Side-chain substitutions in a nanobody against calpastatin

The starting design is a nanobody (VHH) modelled against a patch of helices and loops on a bacterial protein listed as calpastatin.

Target sequence: MSYDLERFVTAQNSQQTYEHALAELRAGRKTSHWMWFVFPQLAGLGRSAMARAYAISNLHEAQAYLEHPVLGPRLVTAAESVLTQRAHTAEQILGDIDALKLWSSMTLFAHADAGQTVFRSVLDAFFDGEEDPGTLERL

Starting design: QLQLVESGGGLVQAGGSMRLSCAASGSISGKYMGWHRQAPGKQRELVAAIFRRLTMYDDSVKGRFTISRDNTKNTVYLQMNSLKVEDTAVYYCARAIAESGDLRFYWGQGTQVTVSS

Here is the predicted structure of the unmutated complex.
């Protein structure tokens, strides 16, 4: 199978989007638009053109994403940055809609690599250890 | 064991409104709760869900249906406006528990909604 993972690298590198995302996460408040690129979710959950363009098609693409030499480390670092903000709720950091995207994304990637614990740690810290049933139904 | 009891269904004309209720036997505060529906001969499909205060909707009902929760009454509601014949189904309240890949549903008995033209 062929996945266009470079679309994420391009989006994250454009206008320093990834660096802005990390800074906002570490400050505890998202203030710009980067959720689709930084915390991707499984296809079928988002309706917008952007959500569809940056959707992860299946578990194999999520696994390939984590194995990507740029994207994998970036996702882990972004998840770790969220974890520095345990004093806030996901809704306080991201807003209601994007908190759902974080939930879906962390559920997906927790299943993509069981050996990487950071995604489960986000679920435990911010979502009571519960996984997103919408994501699980589509796996 | 958690028990869910739906009420509020019945017959309504197209364009009308109806409010469904789901009473839970235990606390649902902060928990993932959903409304699903099953039309005759079709698979059960998710209509709306709520987790904490966060809400999600199927595209076919977005803008017409509203899910809400009263944690003090352990009750989830589905306000259905601008009803269409296509909304005719048995509506089920559900608690979904999804931990470490183990997706489990606790279902109510369902309440019939019939939308006549």

Every structure and binding outcome here comes from computation rather than experiment. Numbering runs sequentially along each chain, not by an antibody scheme.

The binder's Tyr32 in CDR1 and Phe51 in CDR2 rest against target Trp103. Its Leu54 and Met56 cover target Leu100, while its Arg52 forms salt bridges with target Glu91 and Asp128. CDR3 lies over target Pro133 and hydrogen-bonds through its backbone to target Glu131. Each mutant carries one substitution in the binder and is compared with the running best, initially this design.

Should we expect Lys31→Asn to boost binding? Prediction: No, expect a decline. This CDR1 lysine has no steady target contact, yet the asparagine mutant cannot be placed reliably. The contacts do not explain the loss.

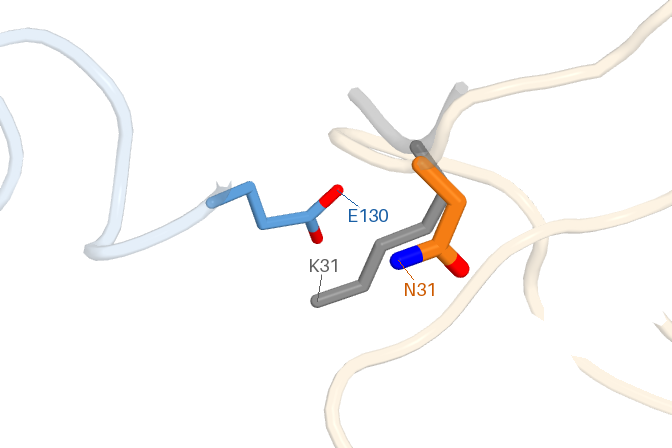
Lys31→Asn is overlaid on the earlier pose near target Glu130, with the old side chain gray, the new one orange and the target blue. Here and below, any dashes link polar atoms that lie close in one sampled model; the text counts only contacts that most of the models share.

Does Phe51→Met raise binding? Prediction: It doesn't; it lowers it. The phenylalanine sits against target Trp103, Phe127 and Glu130, whereas the mutant's placement is uncertain. A flexible chain may suit those aromatic neighbours less well than a flat ring.

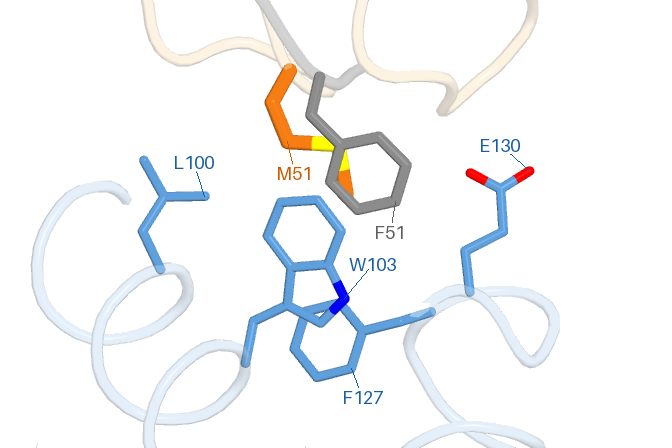
Phe51→Met is shown with target Leu100, Trp103, Phe127 and Glu130.

Does Arg53→Pro improve complementarity with the target? Prediction: No, binding worsens. This CDR2 arginine only grazes target Glu91, and with proline no dependable binding arrangement emerges. Proline restricts the backbone and may distort the loop.

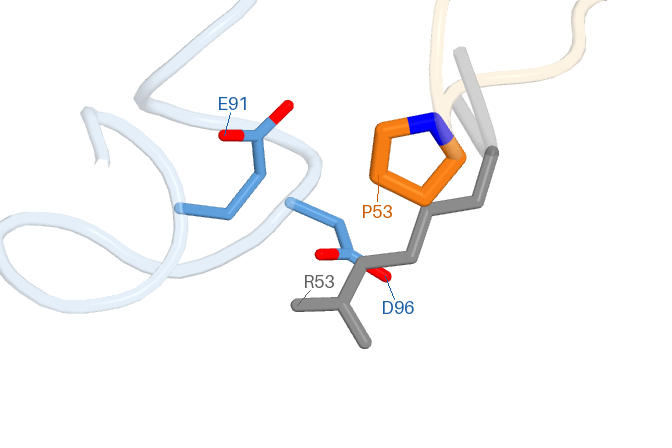
Arg53→Pro is shown with target Glu91 and Asp96.

Should we expect Leu103→Val to boost binding? Prediction: No, a decline is likely. This CDR3 leucine reaches target Pro133, Leu136 and Glu137. The mutant has no clear position on the target, perhaps because valine is too short to span that patch.

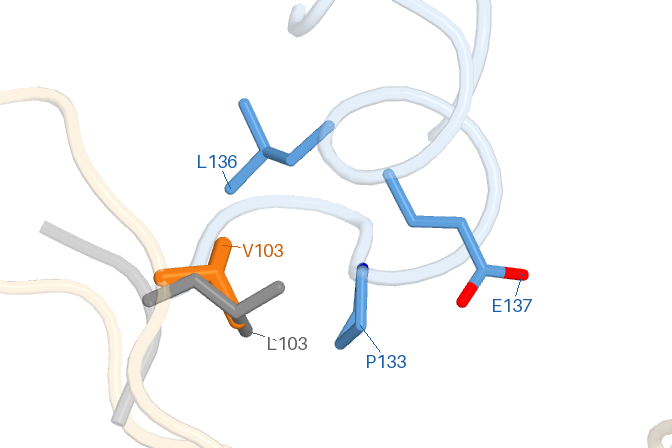
Leu103→Val is shown with target Pro133, Leu136 and Glu137.

Does Tyr32→Ile raise binding? Prediction: No, it lowers it. The tyrosine spans target Trp103 and Pro133, while the isoleucine mutant cannot be positioned with confidence. Both neighbours plausibly favor an aromatic face.

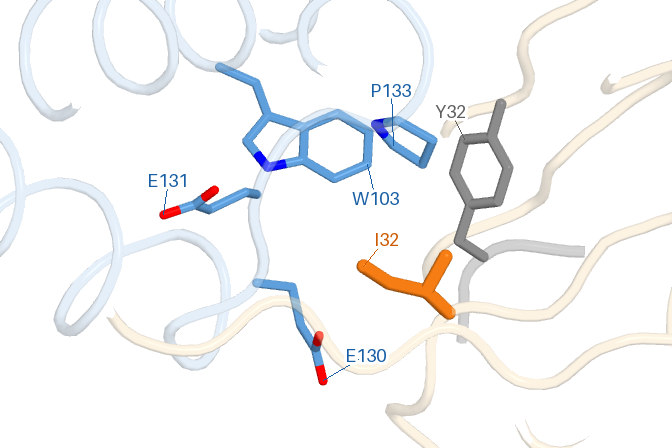
Tyr32→Ile is shown with target Trp103, Glu130, Glu131 and Pro133.

Does Leu54→Lys improve the fit? Prediction: No, binding worsens. The leucine nestles among target Glu91, Asp96, Ala99 and Leu100, and the mutant's contacts are uncertain. Despite the nearby acids, this spot seems to need nonpolar packing.

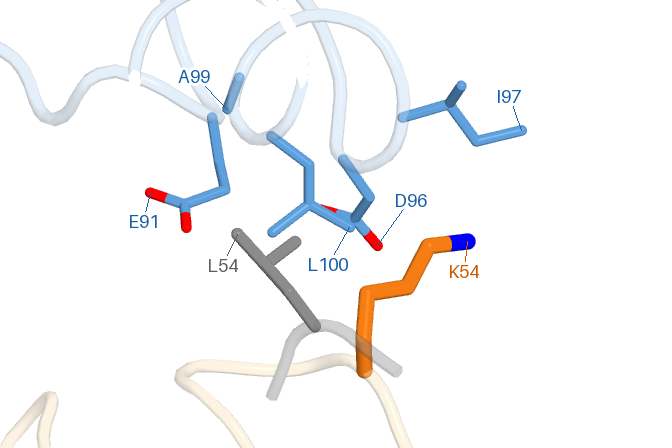
Leu54→Lys is shown with target Glu91, Asp96, Ile97, Ala99 and Leu100.

Should we expect Asp58→Asn to boost binding? Prediction: No, expect a decline. This CDR2 aspartate brushes target Arg47, and the mutant finds no convincing orientation. Lost charge attraction could contribute, though so light a contact is thin evidence.

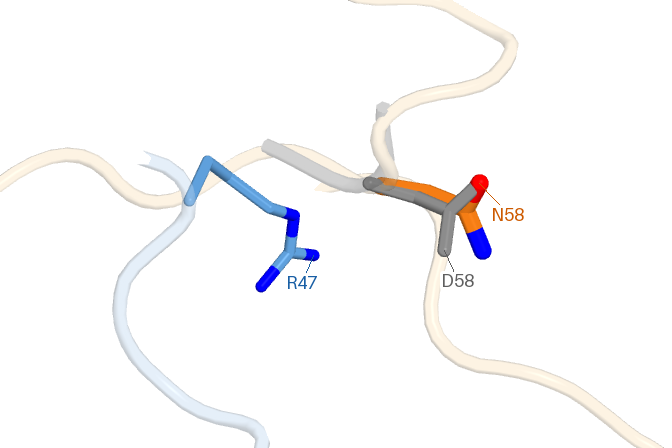
Asp58→Asn is overlaid on the earlier pose near target Arg47.

Does Glu99→Arg raise binding? Prediction: It does, by a large margin. The CDR3 glutamate hardly meets target Glu131. Arginine forms a salt bridge with target Glu130, hydrogen-bonds to the backbone of target Asp128 and lies against target Gly129. Reversing the charge beside this acidic loop probably turns repulsion into attraction. This mutant becomes the running best.

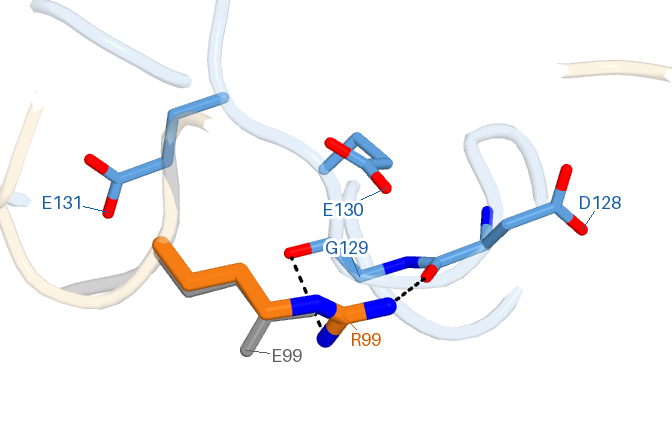
Glu99→Arg is shown with target Asp128, Gly129, Glu130 and Glu131.

Does Tyr32→Lys improve complementarity? Prediction: No, binding worsens greatly. Lysine keeps the contact with target Trp103 but loses Pro133. Binder Arg53 and Leu54 lose packing against target Glu91, and Leu54 also leaves target Asp96. Gains elsewhere, including a salt bridge from binder Lys31 to target Asp128, apparently cannot compensate.

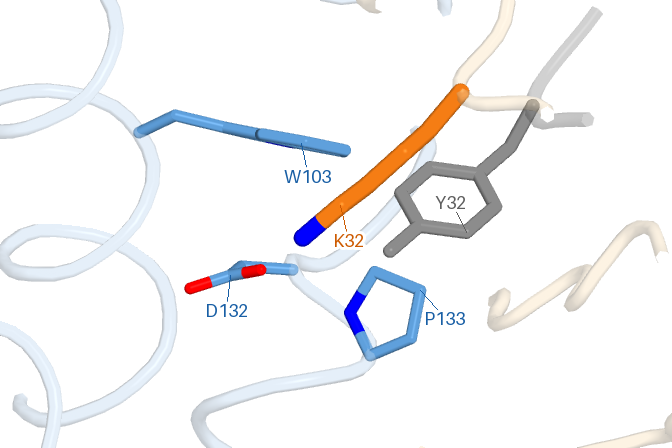
Tyr32→Lys is shown with target Trp103, Asp132 and Pro133.

Should we expect Phe51→Ile to boost binding? Prediction: No, expect a decline. Isoleucine still meets target Trp103 but misses Phe127 and Glu130. Binder Lys31 picks up target Glu130, while binder Tyr32, Leu54 and Met56 all lose packing. The ring may help seat its neighbours.

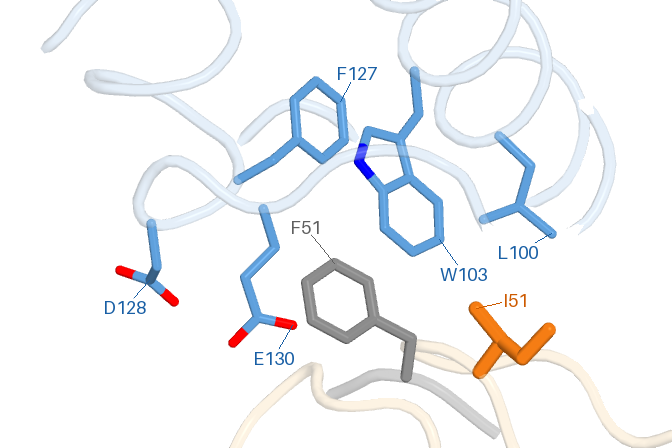
Phe51→Ile is shown with target Leu100, Trp103, Phe127, Asp128 and Glu130.

Does Ala98→Gly raise binding? Prediction: It doesn't; binding is about flat. In the running best, this CDR3 alanine touches target Glu131 and Pro133 and shares a backbone-to-backbone hydrogen bond with that glutamate. Glycine loses the packing but keeps the bond, suggesting that the methyl group matters little. Alanine stays.

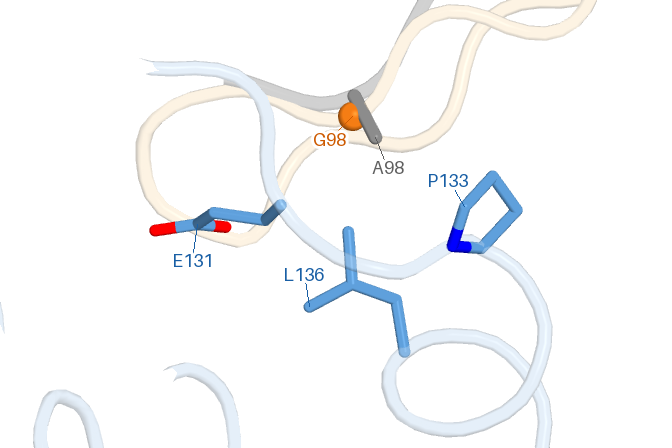
Ala98→Gly is shown with target Glu131, Pro133 and Leu136.

Does Phe105→Trp improve the fit? Prediction: Yes, binding improves. The CDR3 phenylalanine only skims target Glu137, whereas tryptophan settles against target Pro133. The larger ring's packing seems to outweigh a lost salt bridge between binder Arg95 and target Glu130. Trp105 joins Arg99 in the running best.

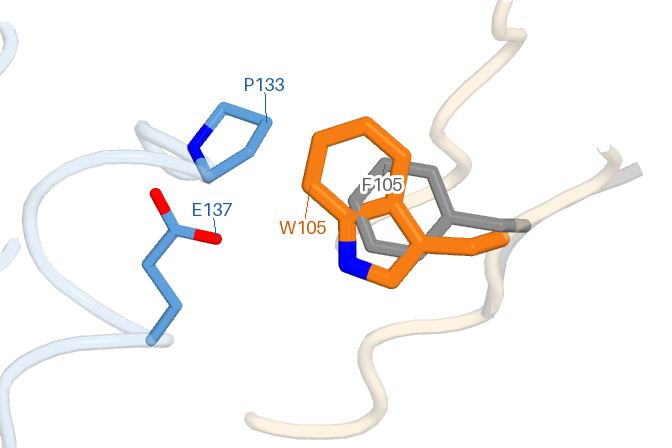
Phe105→Trp is shown with target Pro133 and Glu137.

Should we expect Arg53→Ser to boost binding? Prediction: Yes, a boost is likely. In the running best, the arginine leans on target Glu91 and forms a salt bridge with target Asp96. Serine merely grazes that glutamate, so the contacts do not explain the gain. Ser53 is carried forward.

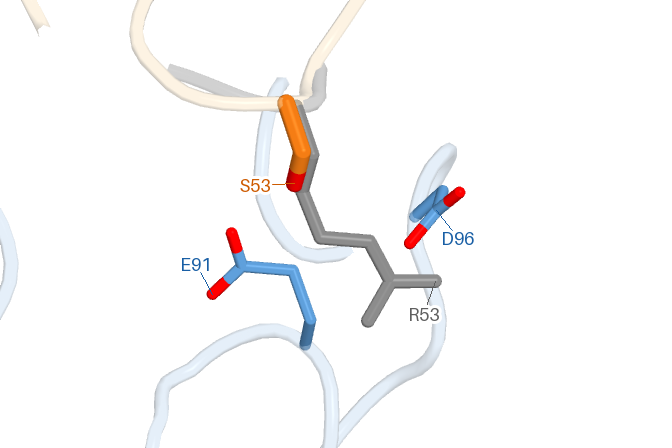
Arg53→Ser is shown with target Glu91 and Asp96.

Does Ser100→Thr raise binding? Prediction: No, binding is roughly unchanged. Both residues hydrogen-bond to target Glu131 through the CDR3 backbone, which probably makes the extra methyl group unimportant. The running best keeps serine.

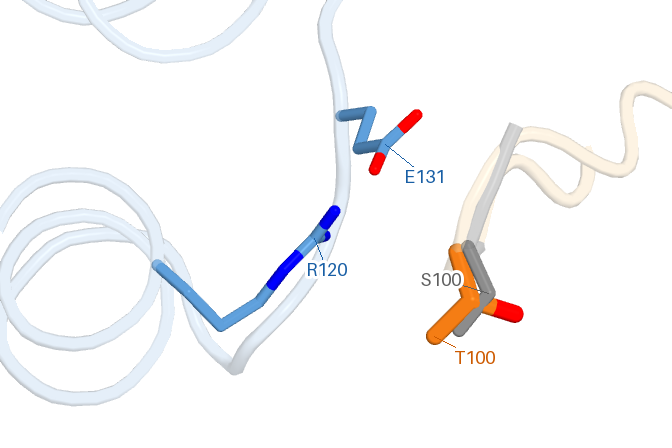
Ser100→Thr is shown with target Arg120 and Glu131.

Does Tyr32→Val improve complementarity? Prediction: No, binding worsens sharply. Valine retains target Trp103 and Pro133 and adds Glu130. Binder Phe51 gains target Asp128, but binder Leu54 trades target Leu100 for Phe127, and binder Ala96 leaves target Pro133. The smaller side chain may shift the binder into a poorer fit.

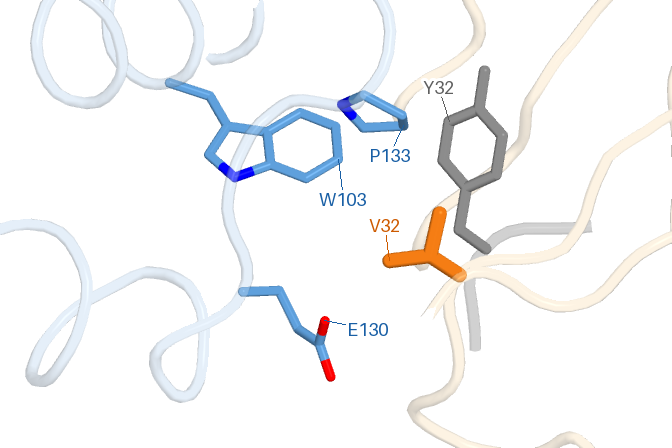
Tyr32→Val is shown with target Trp103, Glu130 and Pro133.

Should we expect Ala98→Ser to boost binding? Prediction: No, expect a decline. Serine still touches target Glu131 and hydrogen-bonds to its backbone, but alanine's backbone-to-backbone bond and contact with target Pro133 disappear. Binder Trp105 gains target Glu137. Since glycine gives up the proline contact without evident cost, the altered bonding is the likelier cause.

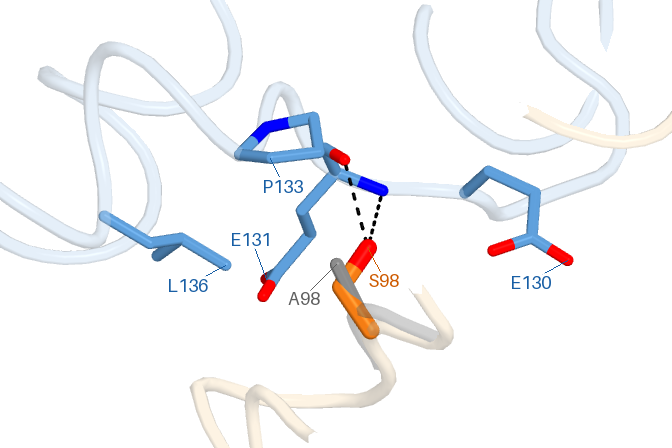
Ala98→Ser is shown with target Glu130, Glu131, Pro133 and Leu136.

Does Tyr32→Met raise binding? Prediction: It doesn't; it lowers it greatly. Without the tyrosine against target Trp103 and Pro133, the mutant's placement is unreliable. Together with isoleucine, lysine and valine, this suggests that the site needs tyrosine's broad ring.

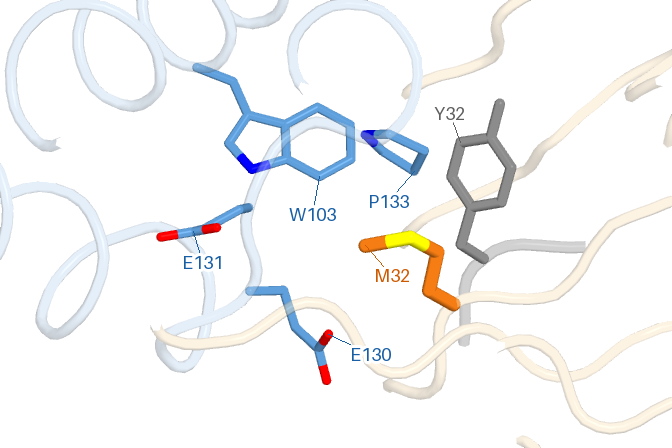
Tyr32→Met is shown with target Trp103, Glu130, Glu131 and Pro133.

Does Met56→Val improve the fit? Prediction: No, binding worsens. Both residues meet target Leu100 from CDR2, so the contacts leave the decline unexplained. The longer, more flexible methionine may simply fit more closely.

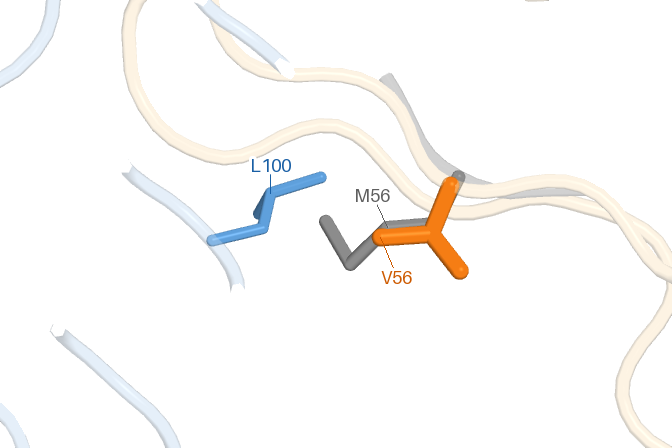
Met56→Val is shown with target Leu100.

The best design in this series combines Arg53→Ser, Glu99→Arg and Phe105→Trp. It is predicted to bind far better than the starting design, and its interface is modelled with confidence.

Final design: QLQLVESGGGLVQAGGSMRLSCAASGSISGKYMGWHRQAPGKQRELVAAIFRSLTMYDDSVKGRFTISRDNTKNTVYLQMNSLKVEDTAVYYCARAIARSGDLRWYWGQGTQVTVSS

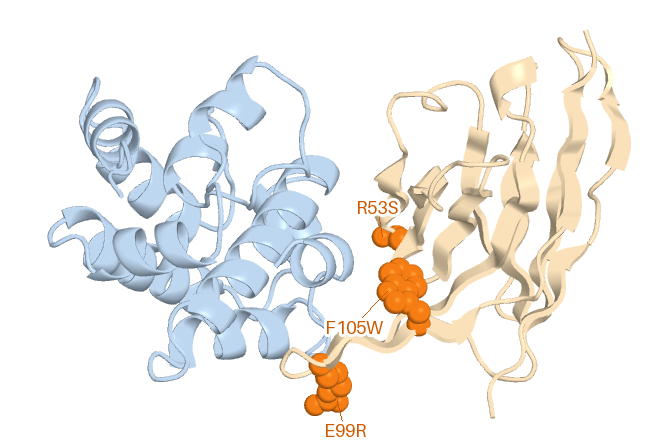
The final complex shows the target in pale blue and the binder in pale orange, with Ser53, Arg99 and Trp105 as orange spheres.

Against this target, the predictions favor an aromatic core, with binder Tyr32 across target Trp103 and Pro133, and binder Phe51 against target Trp103 and Phe127. Around it they favor sizeable nonpolar side chains: binder Leu54 and Met56 over target Leu100, and binder Leu103 and Trp105 around target Pro133.

Beside the target's acidic loop, they favor arginine over glutamate at binder position 99, although in the final model it touches target Glu130 without the earlier salt bridge. The CDR3 backbone holds target Glu131, tolerating alanine or glycine at binder position 98 and serine or threonine at 100. Serine is the preferred residue among those tried at binder position 53. The final model also has salt bridges from binder Arg52 to target Glu91 and Asp128, and from binder Asp59 to target Arg47, which no mutant tests.

The predictions argue against replacing the binder's core rings with nonaromatic chains, shortening its Met56 or Leu103, or introducing lysine at 54, proline at 53, serine at 98 or asparagine at 31 or 58.